User: The target is a DUF7435 domain-containing protein from Fromanvirus, possibly just one domain of it: MSAMSRIATTLELDWHEQEDGYYHRSGKWALVWPQVGEDLGLFFNPTRAENGWIFQRRTDLISAVDYVERIER
The starting antibody Fv is: VH: EVQLVESGGGVVQPGRSLRLSCAASGFTFSDYNMHWVRQAPGKGLEWVAVIWNSGRFKYYADSVKGRFTISRDNSKSTLYLQMNNLRAEDTAVYYCARPHHPQKWDTGSYGSGLAYWGQGTLVTVSS VL: QSVLTQPPSVSAAPGQKVTISCSGSSSITDDDVISWYQQLPGTAPKLLIYDNDERPSGIPDRFSGSKSGTSATLGITGLQTGDEADYYCGTWDISQQAGVFGGGTKLTVL

Modelled complex:
Amino acid sequence: MSAMSRIATTLELDWHEQEDGYYHRSGKWALVWPQVGEDLGLFFNPTRAENGWIFQRRTDLISAVDYVERIER
Amino acid sequence: EVQLVESGGGVVQPGRSLRLSCAASGFTFSDYNMHWVRQAPGKGLEWVAVIWNSGRFKYYADSVKGRFTISRDNSKSTLYLQMNNLRAEDTAVYYCARPHHPQKWDTGSYGSGLAYWGQGTLVTVSS
Amino acid sequence: QSVLTQPPSVSAAPGQKVTISCSGSSSITDDDVISWYQQLPGTAPKLLIYDNDERPSGIPDRFSGSKSGTSATLGITGLQTGDEADYYCGTWDISQQAGVFGGGTKLTVL
């Protein structure tokens, strides 16, 4: 199974797409598209509060999904 | 032509609420983070709040957290500031402002400069 | 809390040059960008410099910006009486996720 097939499967199972990016089922992680530029923004929200999102880093999809999967194990 | 027009300012007693509006035109409102900045009489500029282009991410200065709520309606090209439990130190001219660049993560839209400002609306909190 | 420090006032004669400094605490890094604003009496602030050294359309090249490390400088040459205003630097503090303005500098043209 290719890396892209594993990522697509993980996104389908553990993430849901909104108009601005992918949101993890835990409610604690978001991968958000920029309006300008190419990288995704990884955000963390430990409390699930409406204004609790904390910018972590610029990232690509594969790196971010792998990172979050390790943390959420 | 980019225009930002604030409204809703006035004189209120401490503990009361006001809602400010900022009508935007001349650009694609939904591409930009939007800011509120205030200036007390005779004082410098103080950043108050930002709302990101999607409306999902909101950040506040410590002085207003828990009392103020920023919001936007992209279908109406309008920015809002709900100000609750107002205090004398909230007395200021309130400006809405738009960044020079559309939304970016790592520099924030603020770091590229606030290119467009309204003329401001005065809020006076006085007993 | 991040702080941007500016001198409270500067002065110079018409035709001369002046510089206004903006020094950050630990929050200004190579990744941070500085903007500069002019505020004429009774008016809203006006963006003079963005992205450390870029001028918006309509800002004359008498206004210049630079940044070195944690310090930024606004330069104004060929001073005119109409340049008499308050000047602010600003940045976005990524770690605090908050906007920051300097305290402002009053420029007097003597």
């Amino acid at each position: 199974m290719s890396a892209m097939s594993r990522i697509a499967t993980t996104l389908e199972l553990d993430w849901h797409e909104q108009e601005d990016g992918y949101y993890h089922r835990s409610g604690k992680w978001a991968l958000v598209w920029p309006q300008v530029g190419e990288d995704l923004g990884l955000f963390f929200n430990p409390t699930r509060a409406e204004n609790g999102w904390i910018f972590q880093r610029r990232t690509d999809l594969i790196s971010a999904v792998d990172y979050v999967e390790r943390i959420e194990r | 032509e980019v225009q930002l027009v604030e409204s809703g300012g006035g004189v209120v007693q401490p503990g009361r609420s006001l809602r400010l509006s900022c009508a935007a035109s001349g650009f694609t409102f939904s591409d930009y983070n939007m800011h509120w900045v205030r200036q007390a009489p005779g004082k410098g500029l103080e950043w108050v709040a930002v709302i990101w282009n999607s409306g999902r991410f909101k950040y506040y200065a410590d002085s207003v957290k828990g009392r103020f709520t920023i919001s936007r309606d992209n279908s109406k090209s309008t920015l809002y500031l709900q100000m609750n439990n107002l205090r004398a130190e909230d007395t200021a001219v309130y400006y809405c402002a738009r960044p020079h660049h559309p939304q970016k993560w790592d520099t924030g839209s603020y770091g590229s400069g606030l290119a467009y400002w309204g003329q401001g609306t005065l809020v006076t909190v006085s007993s | 809390q991040s702080v941007l420090t500016q001198p409270p006032s500067v002065s110079a004669a018409p035709g001369q040059k002046v510089t206004i400094s903006c020094s950050g605490s630990s929050s200004i890094t190579d990744d941070d960008v500085i903007s500069w604003y002019q505020q004429l009496p009774g008016t809203a602030p006006k963006l003079l410099i963005y992205d450390n050294d870029e001028r918006p359309s309509g800002i004359p090249d008498r206004f210049s910006g630079s940044k070195s490390g944690t310090s930024a400088t606004l330069g104004i040459t060929g001073l005119q009486t109409g340049d008499e205003a308050d000047y602010y630097c600003g940045t976005w503090d990524i770690s605090q996720q908050a906007g920051v303005f300097g305290g402002g500098t009053k420029l007097t043209v003597l």
What is the site like?

Advisor: The target's strands supply hydrophobic and aromatic residues such as Tyr23, Val32, Phe43, Ile54 and Phe55. Its loops add Glu19, Asp20, Gln35, Val36 and Trp53. All structures and binding effects here are computed predictions, not measurements. Numbering is sequential along each chain, with antibody residues marked VH or VL. Each variant is built on and compared with the template, the best design so far. The starting Fv has no reliable modelled pose, so its contacts are unknown.

User: Can you tell me if VH Phe57Leu, in CDR-H2, is predicted to make it a weaker binder?

Advisor: Yes, it is predicted to be weaker. Leucine keeps the hydrophobic character but gives up the ring. With neither design settling into a pose, contacts cannot explain the drop.

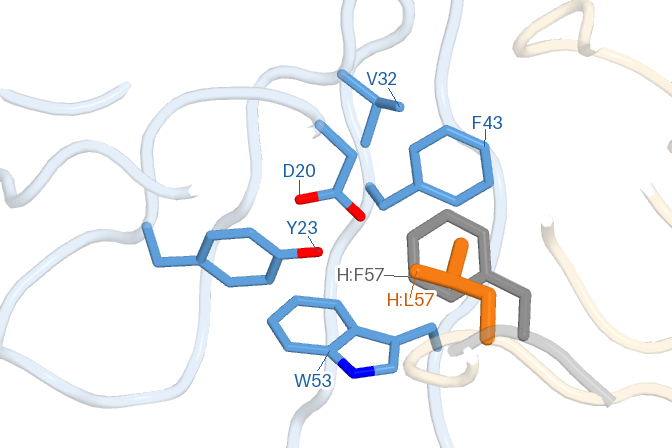
VH Phe57Leu is shown with target Tyr23, Phe43 and Trp53, with the old side chain gray, the new one orange and target residues blue. Here and below, any dashes link polar atoms that lie close in one sampled model; some don't hold up in repeat predictions, and the text doesn't count them.

User: Is VH Lys58Val/Asp106Ser with VL Gln97Phe, spanning CDR-H2, H3 and L3, expected to bind less well than the template?

Advisor: Yes, weaker binding is expected. Two charges and an amide go at once, and the placement stays uncertain, so no single substitution can be blamed.

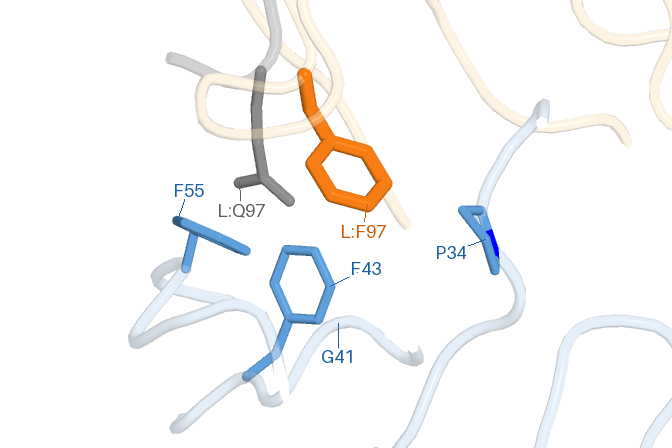
VL Gln97Phe is shown with target Phe43 and Phe55, the old binder laid onto the new pose.

User: Describe the predicted binding consequence of VH Arg56Ile/Tyr59Ala/Asp106His, in CDR-H2 and H3.

Advisor: Decline, as predicted against the starting Fv. There are still no dependable contacts to interpret.

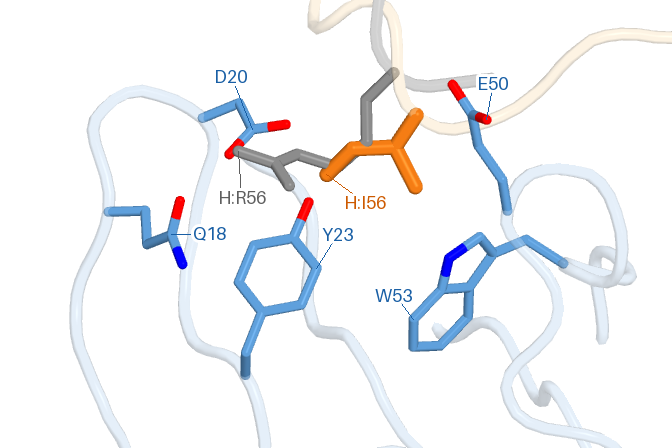
VH Arg56Ile is shown with target Asp20, Tyr23 and Trp53.

User: Does VH Pro99Ser/Gln103Phe with VL Ile94Lys, in the two CDR3 loops, weaken the predicted binding?

Advisor: Yes, weaker binding is predicted. Removing a proline may loosen CDR-H3, but without a settled pose that is conjecture. The starting Fv remains the template.

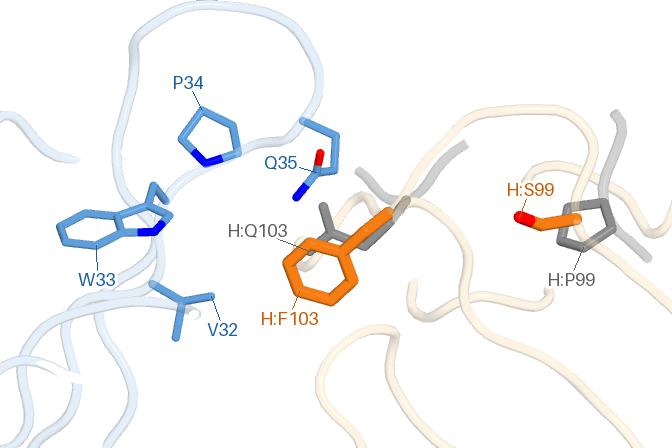
VH Gln103Phe and Pro99Ser are shown with target Trp33, Pro34 and Gln35.

User: Is VH Asp31His, in CDR-H1, expected to bind less well than the template?

Advisor: No, better binding is expected, and this becomes the template. A well-defined pose appears, with VH His31 hydrogen-bonding to target Gln35 and resting against it. The ring probably offers a better packing surface than aspartate, and shedding a negative charge may help at a site with several acidic residues.

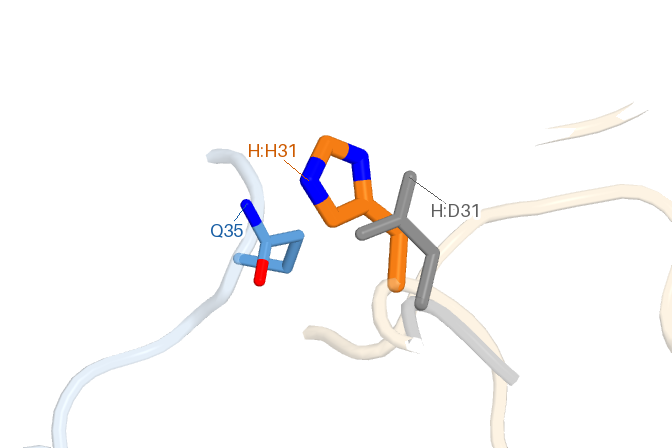
VH Asp31His is shown with target Gln35.

User: Consider VH Asn53Arg/Arg56Lys/Pro102Ile. In the template, VH Asn53 grazes target Gln35, and VH Pro102 lies against Gln35 and Val36. VH Arg56 forms a salt bridge with target Asp20, and both hydrogen-bonds to and leans on Tyr23. What happens?

Advisor: Decline, and a large predicted one, with the pose lost. Lysine keeps the charge but lacks arginine's flat, multi-donor head. Added bulk at VH 53 or the lost proline could matter just as much.

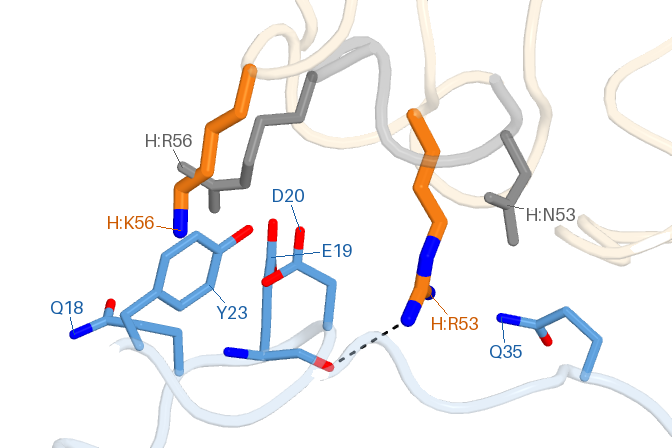
VH Arg56Lys and Asn53Arg are shown with target Asp20, Tyr23 and Gln35.

User: VL Gln97 sits against target Ile54 and hydrogen-bonds to the backbone of Phe55. Is VL Gln97Glu predicted to make a weaker binder?

Advisor: Yes, a much weaker one is predicted, with no clear pose. Glutamate has nearly the same shape, so the likely trouble is chemical. It cannot donate a hydrogen bond as the amide can, and it puts a charge beside a hydrophobic side chain.

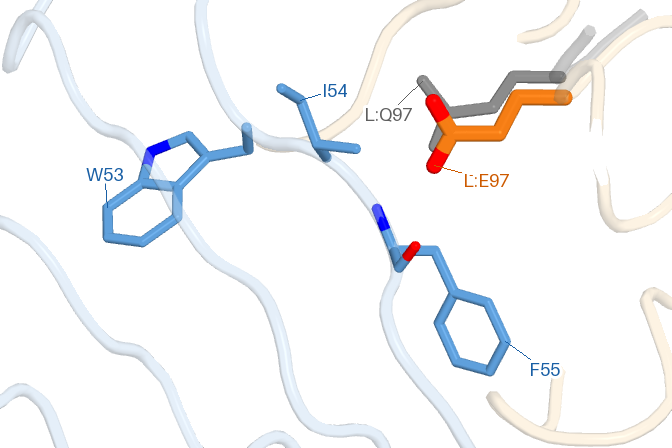
VL Gln97Glu is shown with target Ile54 and Phe55, the variant laid onto the earlier design's pose.

User: VH Lys104, in CDR-H3, touches target Val36. Would VH Lys104Arg be expected to bind less well?

Advisor: No, comparable binding is expected, and the template stays. Arginine also touches Val36, although VH Pro102 loses its contact with target Gln35. The packing probably uses the aliphatic stem that both side chains share.

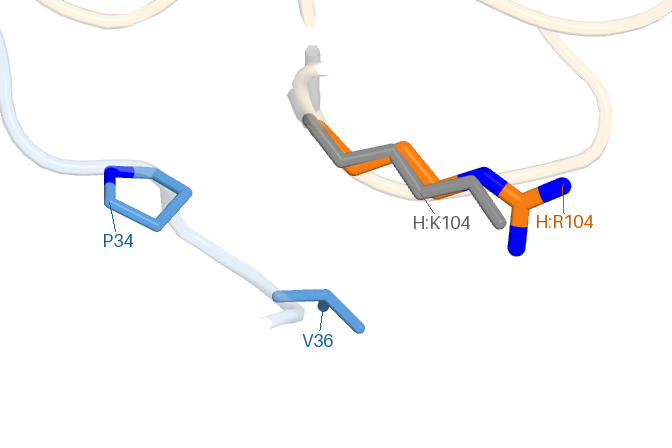
VH Lys104Arg is shown with target Pro34 and Val36.

User: VH Arg56 engages target Asp20 and Tyr23. Give a verdict on the effect of VH Arg56Tyr.

Advisor: Decline. The predicted loss is large, and the model no longer places the Fv reliably. Tyrosine can pack and hydrogen-bond but cannot form a salt bridge, so this lone substitution suggests that the pairing with Asp20 anchors the template.

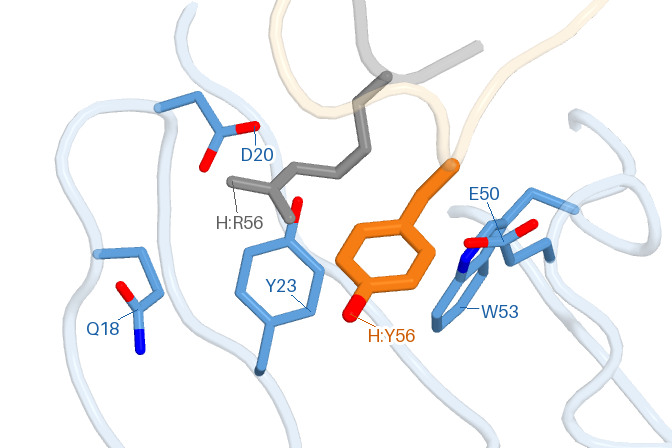
VH Arg56Tyr is shown with target Asp20, Tyr23 and Trp53.

User: VH Ser54 brushes target Asp20, VH Arg56 pairs with it, and VH Tyr59 hydrogen-bonds to the backbone of target Trp53. Is VH Ser54Asn/Arg56Met/Tyr59Ile modelled as a weaker binder?

Advisor: Yes, it is predicted to be far weaker, and it has no defined pose. Methionine has length but no charge, and isoleucine has no hydroxyl. Two polar links probably go together, though their shares cannot be separated.

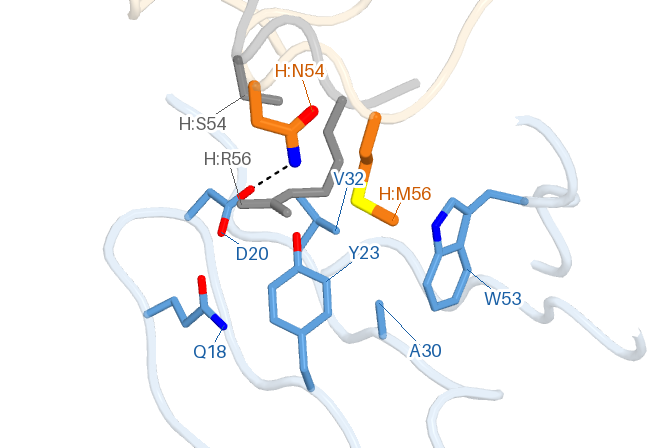
VH Arg56Met and Ser54Asn are shown with target Asp20, Tyr23 and Val32.

User: Would VH Ser54Asn alone, replacing that light touch on target Asp20, be expected to bind less well than the template?

Advisor: Yes, weaker binding is expected, even though the asparagine hydrogen-bonds to Asp20 and presses against it. The contacts do not explain the loss. Perhaps the larger side chain fits this tight loop less comfortably.

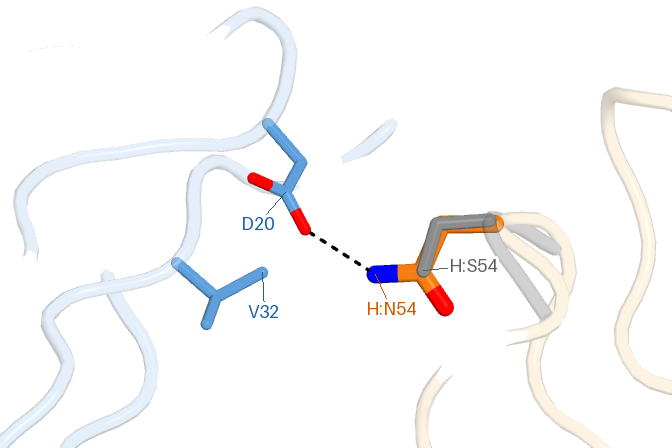
VH Ser54Asn is shown with target Asp20 and Val32.

User: VH Arg56 holds target Asp20 and Tyr23, VH Tyr59 reaches the Trp53 backbone, and VH Tyr110 rests on target Phe55. Sum up VH Arg56His/Tyr59Asn/Tyr110Phe.

Advisor: Decline, a steep one in the model, with no firm pose. Histidine is shorter than arginine and mostly neutral, so a broken salt bridge is plausible. The two tyrosine substitutions may contribute too.

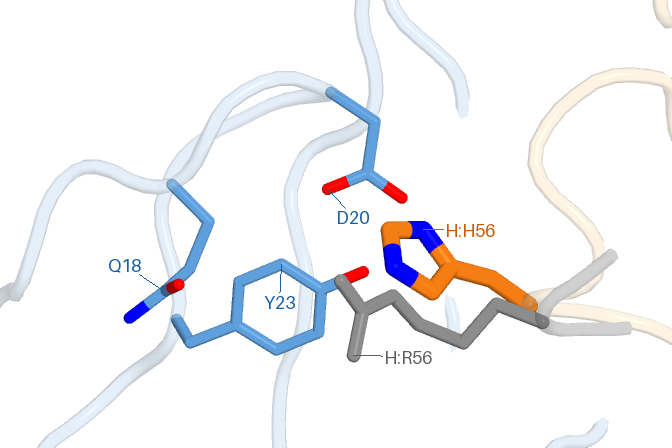
VH Arg56His is shown with target Asp20 and Tyr23, the variant laid onto the earlier design's pose.

User: VH Trp52 lies against target Phe43, while VH Thr107 and VL Ile94 make no consistent target contact. Does VH Trp52Met/Thr107Pro with VL Ile94Lys weaken the computed binding?

Advisor: No, it is predicted to bind much more strongly, and it becomes the template. VH Met52 keeps the Phe43 contact, and VH Pro107 nestles against target Phe43 and Phe55. VL Lys94 lies along Phe55 and hydrogen-bonds to the backbone of target Gln56.

Elsewhere, VH Ser54 gains a hydrogen bond to target Asp20, and VH Phe57 gains contact with target Tyr23 and Ala30. VH Arg56 leaves Tyr23, and VH Trp105 leaves target Pro34. Fuller coverage of the two target phenylalanines probably helps, but no substitution earns the credit alone. VL Ile94Lys also appears in an earlier, unfavorable combination.

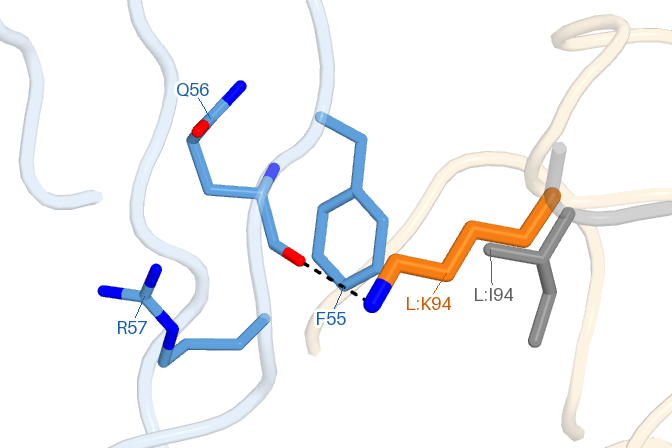
VL Ile94Lys is shown with target Phe55, Gln56 and Arg57.

User: VH His31 hydrogen-bonds to and rests against target Gln35. Is VH His31Tyr expected to bind less well?

Advisor: No, about equal binding is expected, so histidine stays. Tyrosine keeps the packing without the hydrogen bond, which suggests that a ring against Gln35 is enough.

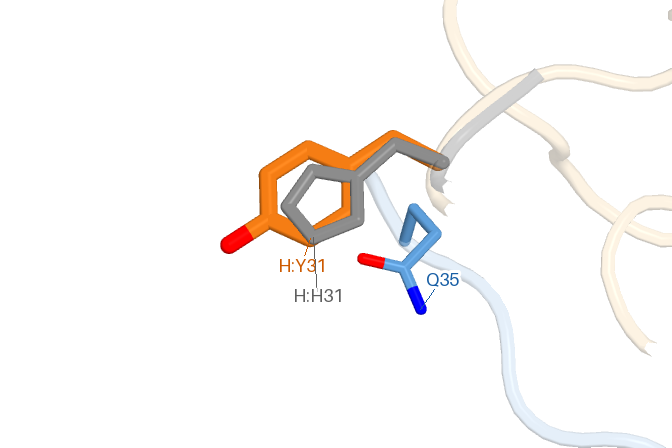
VH His31Tyr is shown with target Gln35.

User: VH Met52 contacts target Phe43. What verdict describes VH Met52Arg?

Advisor: Decline. Predicted binding falls sharply, and the pose becomes uncertain. Tryptophan and methionine both fit against this hydrophobic patch, whereas arginine probably brings a charge that is costly to bury.

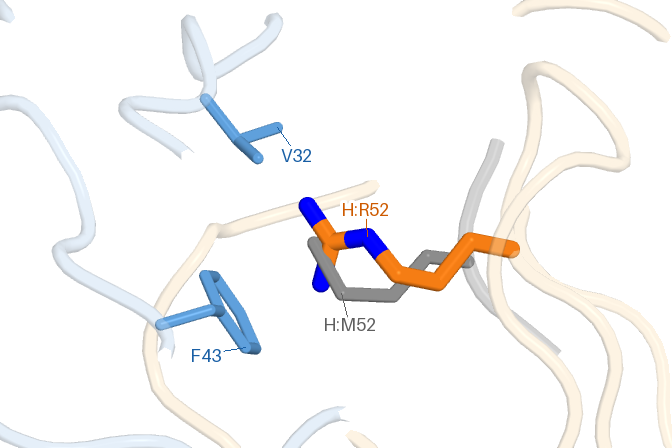
VH Met52Arg is shown with target Val32 and Phe43.

User: VH His31 meets target Gln35, and VH Phe57 sits among target Tyr23, Ala30, Val32, Phe43 and Trp53. VL Gln97 touches target Ile54 and Phe55, bonding to the latter's backbone. Is VH His31Leu/Phe57Leu with VL Gln97Leu predicted to be a weaker binder?

Advisor: Yes, it is modelled as much weaker, with no dependable pose. Leucine cannot make either hydrogen bond and probably fills the aromatic cluster less well. VH Phe57Leu is also unfavorable alone in the starting Fv, but here the blame cannot be divided.

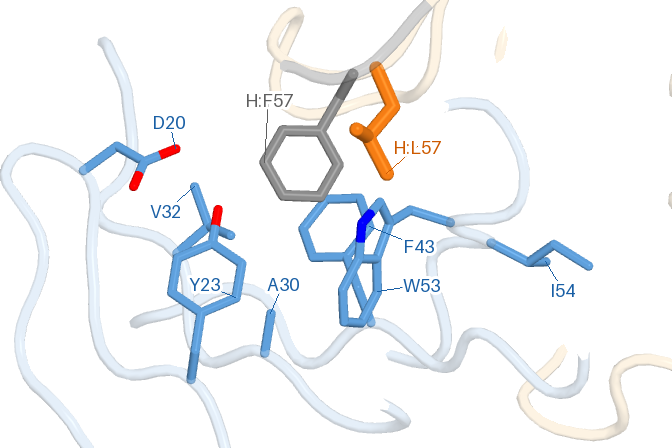
VH Phe57Leu is shown with target Tyr23, Val32, Phe43 and Trp53.

User: VH Ser54 hydrogen-bonds to target Asp20, and VH Arg56 now forms salt bridges with target Glu19 and Asp20. VH Tyr59 leans on target Trp53 and bonds to its backbone. Would VH Ser54Asn/Arg56Asp/Tyr59Leu be expected to bind less well than the template?

Advisor: Yes, far weaker binding is expected, and the pose is lost. Aspartate facing an acidic loop probably turns attraction into repulsion, although the other two substitutions may add to the cost.

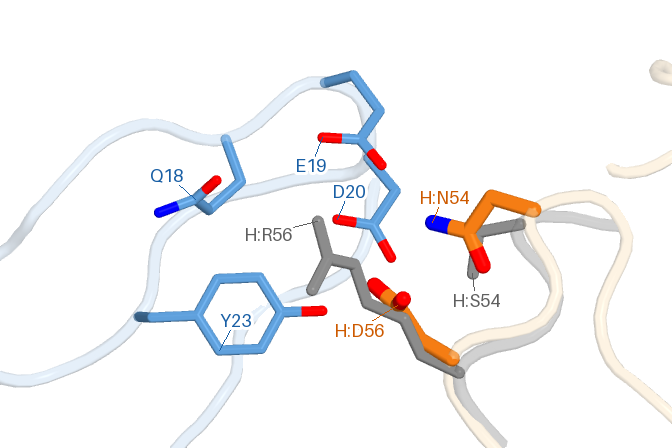
VH Arg56Asp and Ser54Asn are shown with target Glu19 and Asp20, the variant laid onto the earlier design's pose.

User: Which design is best overall?

Advisor: The one carrying VH Asp31His/Trp52Met/Thr107Pro and VL Ile94Lys. It has a well-defined modelled interface and is predicted to bind far better than the starting Fv.
Its sequence is: VH: EVQLVESGGGVVQPGRSLRLSCAASGFTFSHYNMHWVRQAPGKGLEWVAVIMNSGRFKYYADSVKGRFTISRDNSKSTLYLQMNNLRAEDTAVYYCARPHHPQKWDPGSYGSGLAYWGQGTLVTVSS VL: QSVLTQPPSVSAAPGQKVTISCSGSSSITDDDVISWYQQLPGTAPKLLIYDNDERPSGIPDRFSGSKSGTSATLGITGLQTGDEADYYCGTWDKSQQAGVFGGGTKLTVL

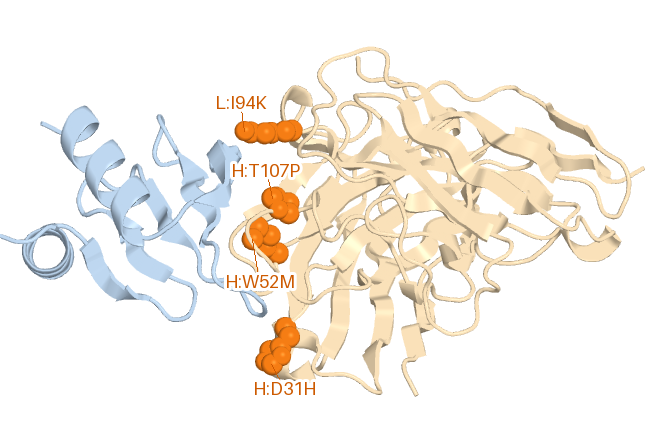
The whole final complex is shown, target pale blue and binder pale orange, with side chains that differ from the start as orange spheres.

User: What does this target want from a binder?

Advisor: The predictions favor hydrophobic cover for its aromatic face, with polar partners around the rim. VH Phe57 fills the cluster around target Tyr23, Phe43 and Trp53, while VH Met52 and Pro107 cover Phe43. VH Trp105, Asp106 and Pro107 join VL Lys94 and Gln97 around target Phe55.

At the rim, they favor arginine at VH 56 for target Glu19 and Asp20, with a small serine at VH 54. Hydrogen bonds to the target backbone come from VH Tyr59 and Gln103 and VL Lys94 and Gln97. Target Gln35 suits a histidine or tyrosine ring at VH 31, and Val36 accepts lysine or arginine at VH 104.

The predictions disfavor arginine at VH 52, glutamate at VL 97, leucine at VH 57 and asparagine at VH 54, despite its hydrogen bond. Every variant that replaces VH Arg56 also fares worse in the model, though only tyrosine is tried there alone.